The starting design was an 83-residue minibinder that laid a four-stranded sheet against its target, the bacterial CRISPR-associated endoribonuclease Cas2.

Target sequence: MDVLLTYDIADTSKSGAARLRRLSAVCERYGQRIQFSVFQFRFSPTRLARLISEVEDVIDHQQDSVILYRFPDNIEKFANHLGRPQQKGLGEPWMV

Starting binder sequence: SDTQRSYLEKLPDGISAFLMIIWISADGRQRIYLAATATKNEDGSIDYEIGVVPSGKATERARRVTRELEEEARRRLRELLNQ

Backbone model:
């Protein structure tokens, strides 16, 4: 199962900046950053449940926003890339 | 009392469904995170894949709630796919 995670962390305070760093570190342990606040994952349900538990522990439920998008198949089937090409895609070492 | 949040959806392929459950004990000391997918086969049978991550100590209560959540997940996914 492919998952896209996007976040918007209220980082106008010292605690917000710390939460942003911690959330980024969690996401990097599980998957790949594809944009500044966007990560992509390929998961079993067990790994997804682990990610959710760690995200829930890091975020401020009053101030922060995290959205998970789930795909039944390879997410690249649903992606169009505009502008600068990604130098490294999931499962591909280089462009074509 | 114990609390539960959940999110249930049928996926765009029309044959798969996803469920997430977050369960929290009344004292807040135990949490159980469940994520599950289900896929309906051409013969009408349903394949489930369920992941559960408990937080806190492995107790008989945590095991019992885990089993109950897994049973609930199968029931809800099946009902959605059979609509």
């Amino acid at each position: 199962m492919d998952v896209l995670l996007t976040y918007d962390i209220a980082d106008t305070s010292k605690s917000g900046a710390a939460r942003l760093r911690r959330l980024s570190a969690v996401c990097e342990r599980y998957g790949q950053r594809i944009q500044f606040s966007v990560f992509q994952f390929r998961f079993s349900p067990t790994r997804l449940a682990r990610l959710i538990s760690e995200v829930e522990d890091v975020i401020d439920h009053q101030q922060d926003s995290v959205i998970l998008y789930r795909f039944p198949d390879n997410i690249e089937k649903f992606a169009n890339h505009l502008g600068r090409p990604q130098q490294k895609g999931l499962g591909e070492p280089w462009m074509v | 009392s114990d609390t539960q949040r959940s999110y249930l959806e049928k996926l765009p392929d029309g044959i798969s469904a996803f469920l997430m459950i977050i369960w929290i004990s009344a004292d807040g000391r135990q949490r159980i995170y469940l994520a599950a997918t289900a896929t309906k086969n051409e013969d009408g049978s349903i394949d489930y894949e369920i992941g559960v991550v408990p937080s806190g100590k492995a107790t008989e209560r945590a095991r019992r709630v885990t089993r109950e959540l897994e049973e609930e997940a199968r029931r809800r996914l099946r009902e959605l796919l059979n609509q």

All structures and binding effects described here came from computation rather than experiment. In the middle of the sheet, binder residues M20, Y33, A35 and V53 rested on the target helix running from P45 to D57, while binder F18 lay against target M1, L48 and R70. Along the first strand, binder R5 and E9 formed salt bridges with target E56 and R70 respectively, and the following loop covered target P72.

The first step, F18→V + I22→N + R31→Y, scored below the starting design. The variant had no reliable docked position. Valine has less reach than the ring that had met target M1, L48 and R70, and asparagine replaced a nonpolar contact with target E56. Either could have mattered, as could removing a positive charge near target D57.

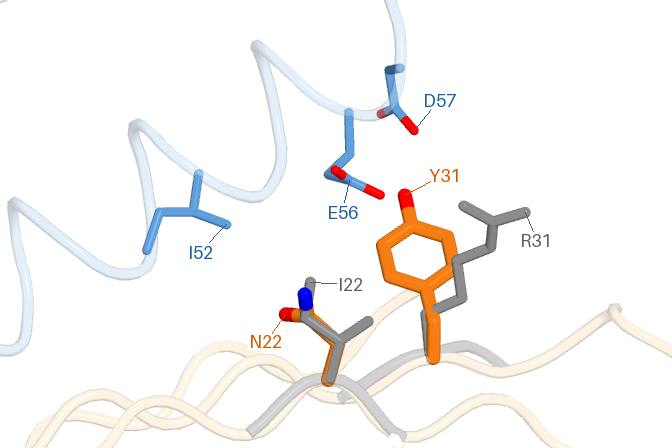
R31→Y and I22→N overlaid on the earlier pose near target I52, E56 and D57, with old side chains in gray, new ones in orange and target residues in blue. Only one of the repeated predictions is pictured each time, with dashes for its possible hydrogen bonds; the text follows the consensus of the predictions, so the two can differ.

With E9→R + A36→S + E49→D, computed binding went down, and the binder's placement became uncertain. Reversing the charge at binder position 9 may have turned attraction to target R70 into repulsion. The other edits both lay near target P45, and their effects could not be separated out.

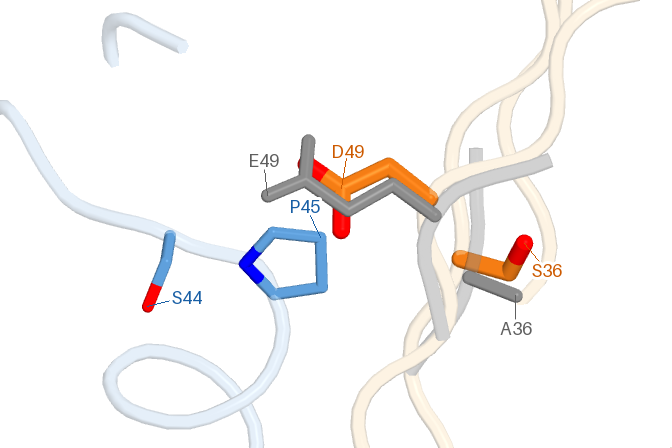
E49→D and A36→S beside target S44 and P45.

E49→I alone was predicted to be harmful. The binder's glutamate had leaned on target P45, and although isoleucine might seem a natural partner for proline, no dependable complex emerged. Perhaps this spot suited a flexible, polar side chain better than a branched, greasy one.

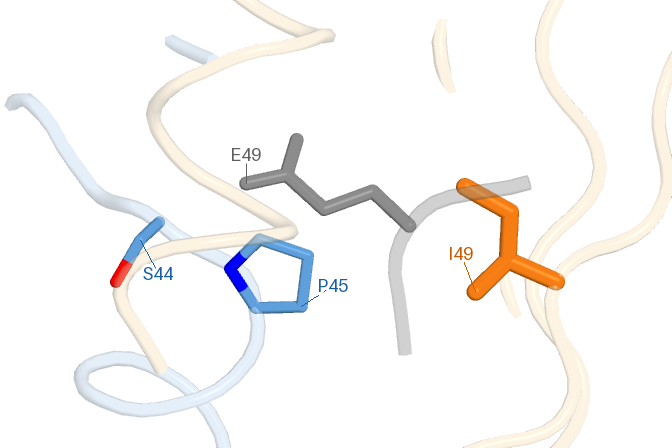
E49→I overlaid on the earlier pose beside target S44 and P45.

S55→R was expected to enhance affinity and became the current lead. Serine, on the binder's fourth strand, had made no lasting contact. Arginine stretched along target S53 and formed a salt bridge with target D57, apparently outweighing the loss of packing by binder I22 on target E56 and binder T37 on target M1.

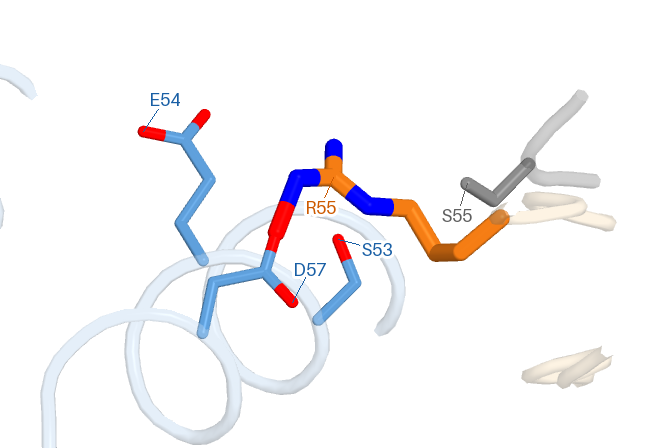
S55→R with target S53, E54 and D57.

R55→E made the modelled interface deteriorate sharply, leaving no convincing binding mode. The edit removed the partner of target D57 and would have placed a negative charge near both that residue and target E54, so repulsion was a likely contributor.

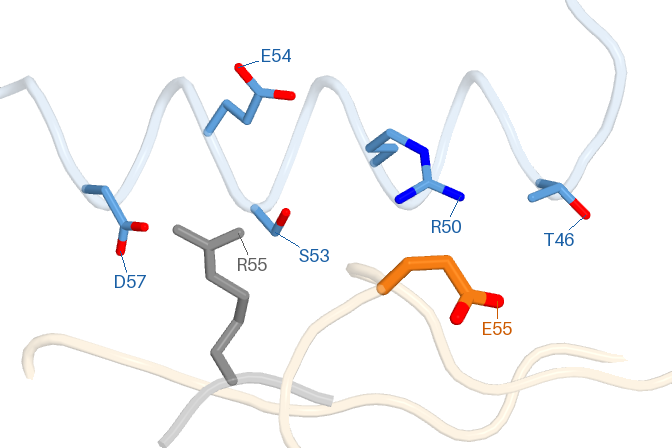
R55→E overlaid on the earlier pose near target R50, S53, E54 and D57.

R55→Y scored below the current lead. Tyrosine lay against target S53 and hydrogen-bonded to it, and binder L11 and I22 picked up contacts with target P72 and E56 respectively. The salt bridge to target D57 was gone, however, suggesting that arginine's charge mattered beyond its reach.

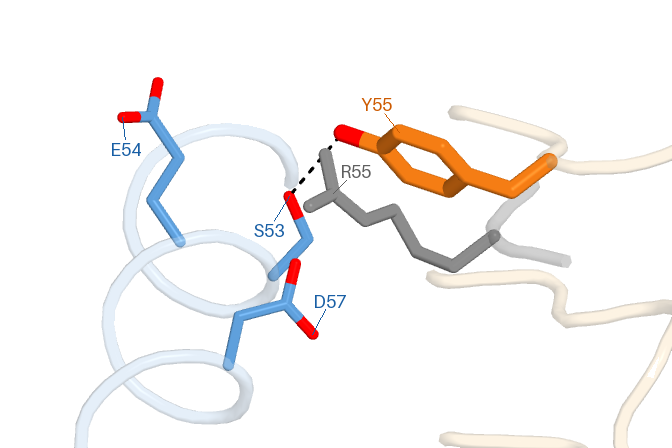
R55→Y with target S53, E54 and D57.

Under M20→I + R31→F + A35→S, computed binding fell steeply, and the binder could not be placed reliably. Binder M20 had touched target I52 and binder A35 target P45, whereas binder R31 had only grazed the surface. Branching at position 20 or a hydroxyl at 35 may have disturbed the nonpolar centre, but neither was tested alone.

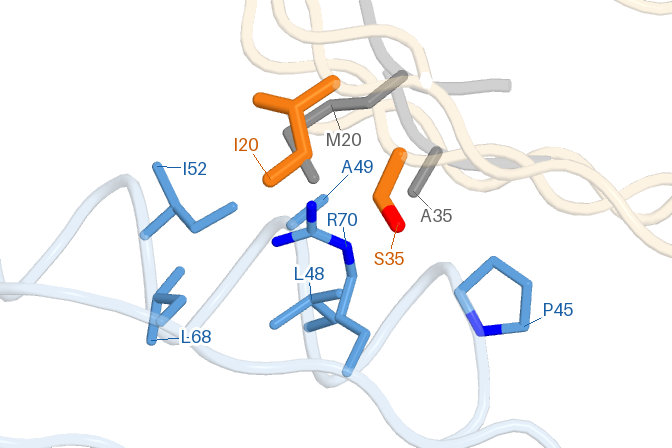
A35→S and M20→I among target P45, L48, A49 and I52.

Y7→I + F18→L + R55→S was expected to reduce affinity greatly. It removed the binder's aromatic rings from around target R70 and gave up the salt bridge to target D57. Weakening separate parts of the interface at once plausibly explained why no clear docking arrangement remained.

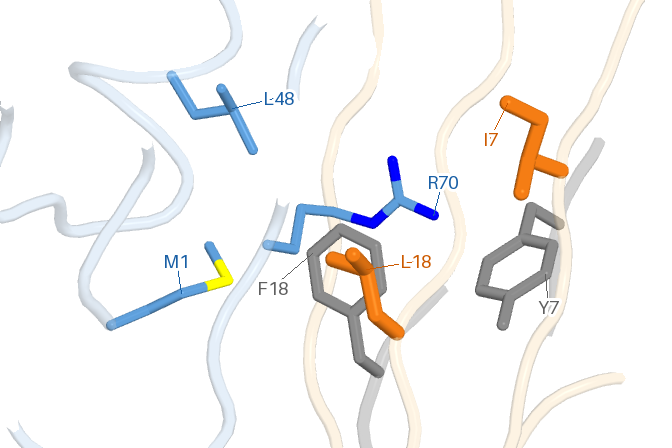
F18→L and Y7→I near target M1, L48 and R70.

Y7→V + M20→F + Y33→S scored far below the current lead, with the complex left unresolved. Binder Y33 had spanned target I52, S53 and E56 and hydrogen-bonded to E56, a role serine is probably too short to fill. A smaller neighbour for target R70 and a rigid ring against target I52 may have added to the cost.

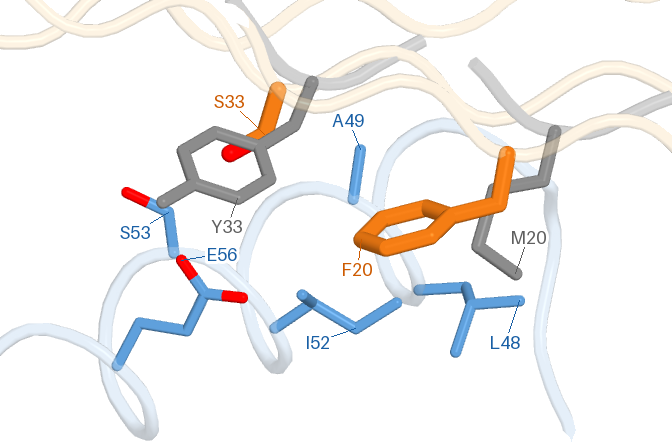
Y33→S and M20→F facing target L48, A49, I52, S53 and E56.

I22→W was predicted to be very harmful. In the current lead, this second-strand isoleucine only brushed target I52, so there was little contact to lose. The variant had no trustworthy fit, possibly because tryptophan's bulk crowded the target helix or neighbouring binder side chains.

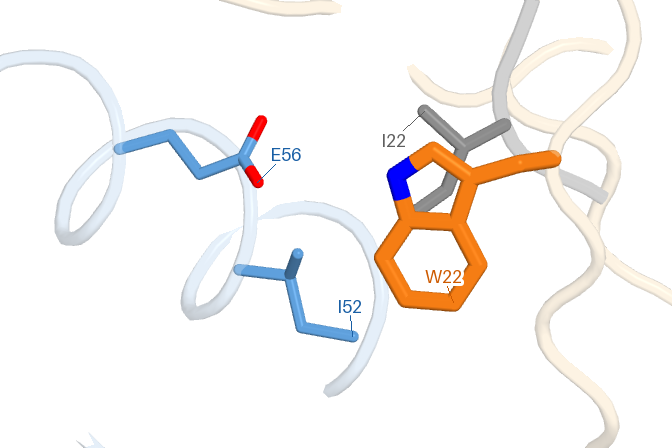
I22→W overlaid on the earlier pose near target I52 and E56.

With R31→W + T37→L + R55→W, the modelled interface deteriorated severely and its geometry became uncertain. Binder R31 and T37 had made only glancing contacts, but binder R55 had paired with target D57. Trading arginines for large neutral rings probably suited this acidic stretch of helix poorly, though no single edit could be blamed.

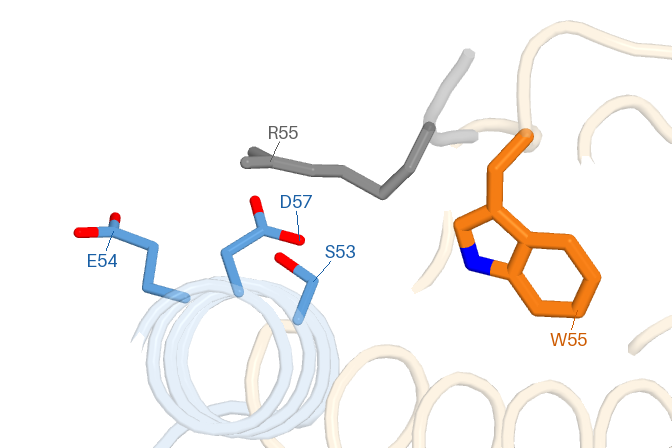
R55→W overlaid on the earlier pose beside target S53, E54 and D57.

With G51→E, computed binding went up, and the variant, still carrying R55, became the current lead. Glycine on the binder's fourth strand had scarcely met the helix, whereas glutamate rested on target T46 and formed a salt bridge with target R50. Nearby contacts shifted too: binder A35 moved from target P45 to T46, binder F18 gained target P45 as binder E49 lost it, and binder Y33 reached target A49. The gain may have reflected both the charge pair and this reseating.

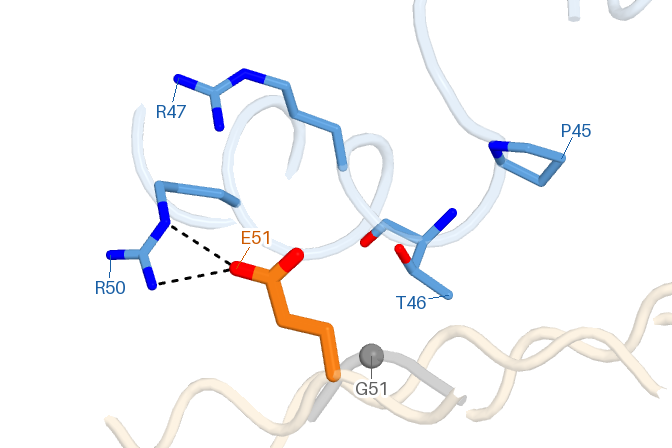
G51→E among target P45, T46, R47 and R50.

A35→V scored far below the current lead. Alanine on the binder's third strand had sat against target T46 and A49, and valine met target P45, L48 and A49. That looked reasonable locally, but binder Y7 lost target R70, binder Y33 lost target A49, and binder E49 lost a hydrogen bond to target T46. In this setting, the extra bulk may have shifted the sheet at their expense.

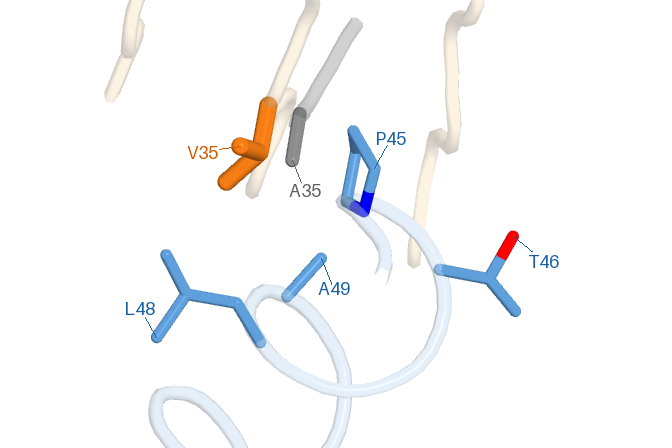
A35→V with target P45, T46, L48 and A49.

Y7→F was predicted to be harmless but offered no clear gain, so the current lead kept its tyrosine. Either ring lay against target R70, suggesting that the hydroxyl contributed little. An added contact between binder M20 and target A49 made no evident difference.

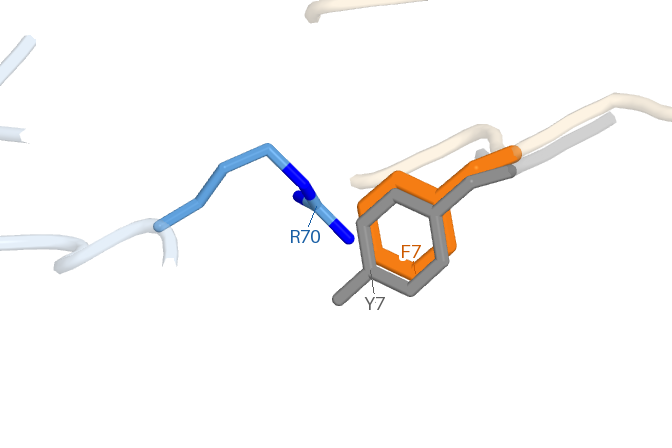
Y7→F beside target R70.

L11→D + A35→V + E51→G improved the modelled interface, and all three edits were carried forward. In the binder's loop, L11 had by then no stable contact, while D11 formed a salt bridge with target R70 and touched target P72. Binder V35 again met target P45, L48 and A49, and glycine at 51 surrendered the bridge to target R50. Elsewhere, binder R5 regained target E56 and binder E49 regained target P45, while binder Y7, F18 and Y33 let go of target R70, P45 and A49 respectively.

Valine thus touched the same residues as in its earlier, unfavorable step, so those contacts could not explain the difference. Glycine on the neighbouring strand may have made room for it, or the new loop charge may have outweighed its cost.

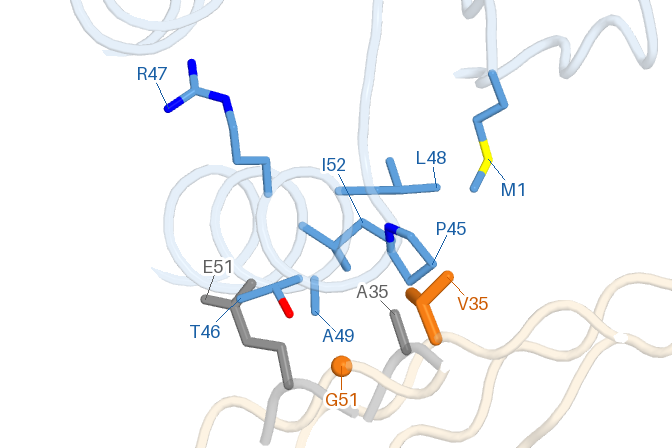
A35→V and E51→G near target P45, T46, L48 and A49.

F18→Q was expected to reduce affinity and was not kept. Glutamine stayed against target M1 and R70 and added a hydrogen bond to R70, but it lost target L48. The polar interaction apparently did not repay the loss of the ring's nonpolar packing.

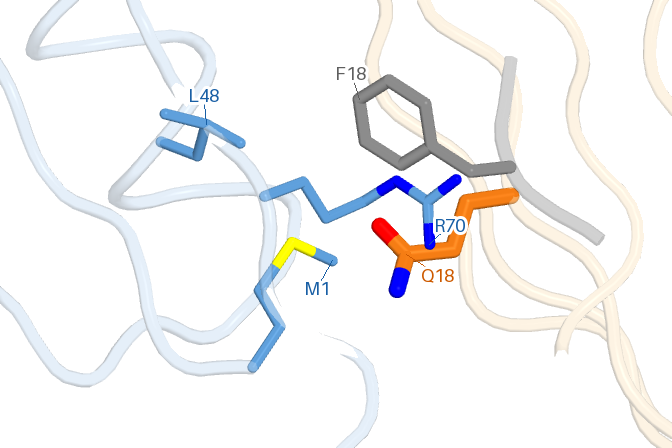
F18→Q with target M1, L48 and R70.

The best design of the series differed from the start by L11→D + A35→V + S55→R. It scored far above the starting design, and its interface was predicted with confidence.

Final binder sequence: SDTQRSYLEKDPDGISAFLMIIWISADGRQRIYLVATATKNEDGSIDYEIGVVPRGKATERARRVTRELEEEARRRLRELLNQ

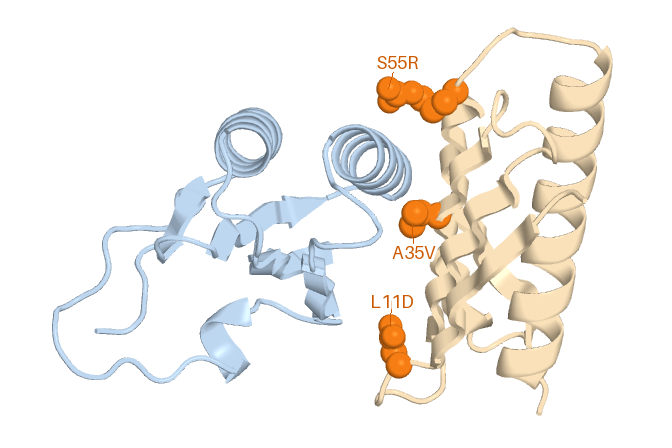
The whole final complex, with the target in pale blue, the binder in pale orange and the side chains that differ from the start as orange spheres.

Against this face of Cas2, the predictions favored a nonpolar centre ringed by complementary charges. The centre used an aromatic ring at binder position 18 against target M1, L48 and R70, methionine at 20 on target I52, tyrosine at 33 along target I52, S53 and E56, and valine at 53 on target A49 and R50. Of these, only position 18 was tested alone. Binder positions 35 and 51 seemed best chosen together: alanine with glutamate, or valine with glycine in the presence of D11.

At the rim, the clearest preference was for arginine at binder position 55, facing target D57. The best model also paired binder R31 with target D57, binder R5 with target E56, and binder E9 and D11 with target R70. Binder position 49 favored glutamate over isoleucine, and position 7 accepted tyrosine or phenylalanine. The predictions argued against an acidic or neutral replacement at 55, tryptophan at 22, glutamine in place of the ring at 18, and valine at 35 alongside glutamate at 51.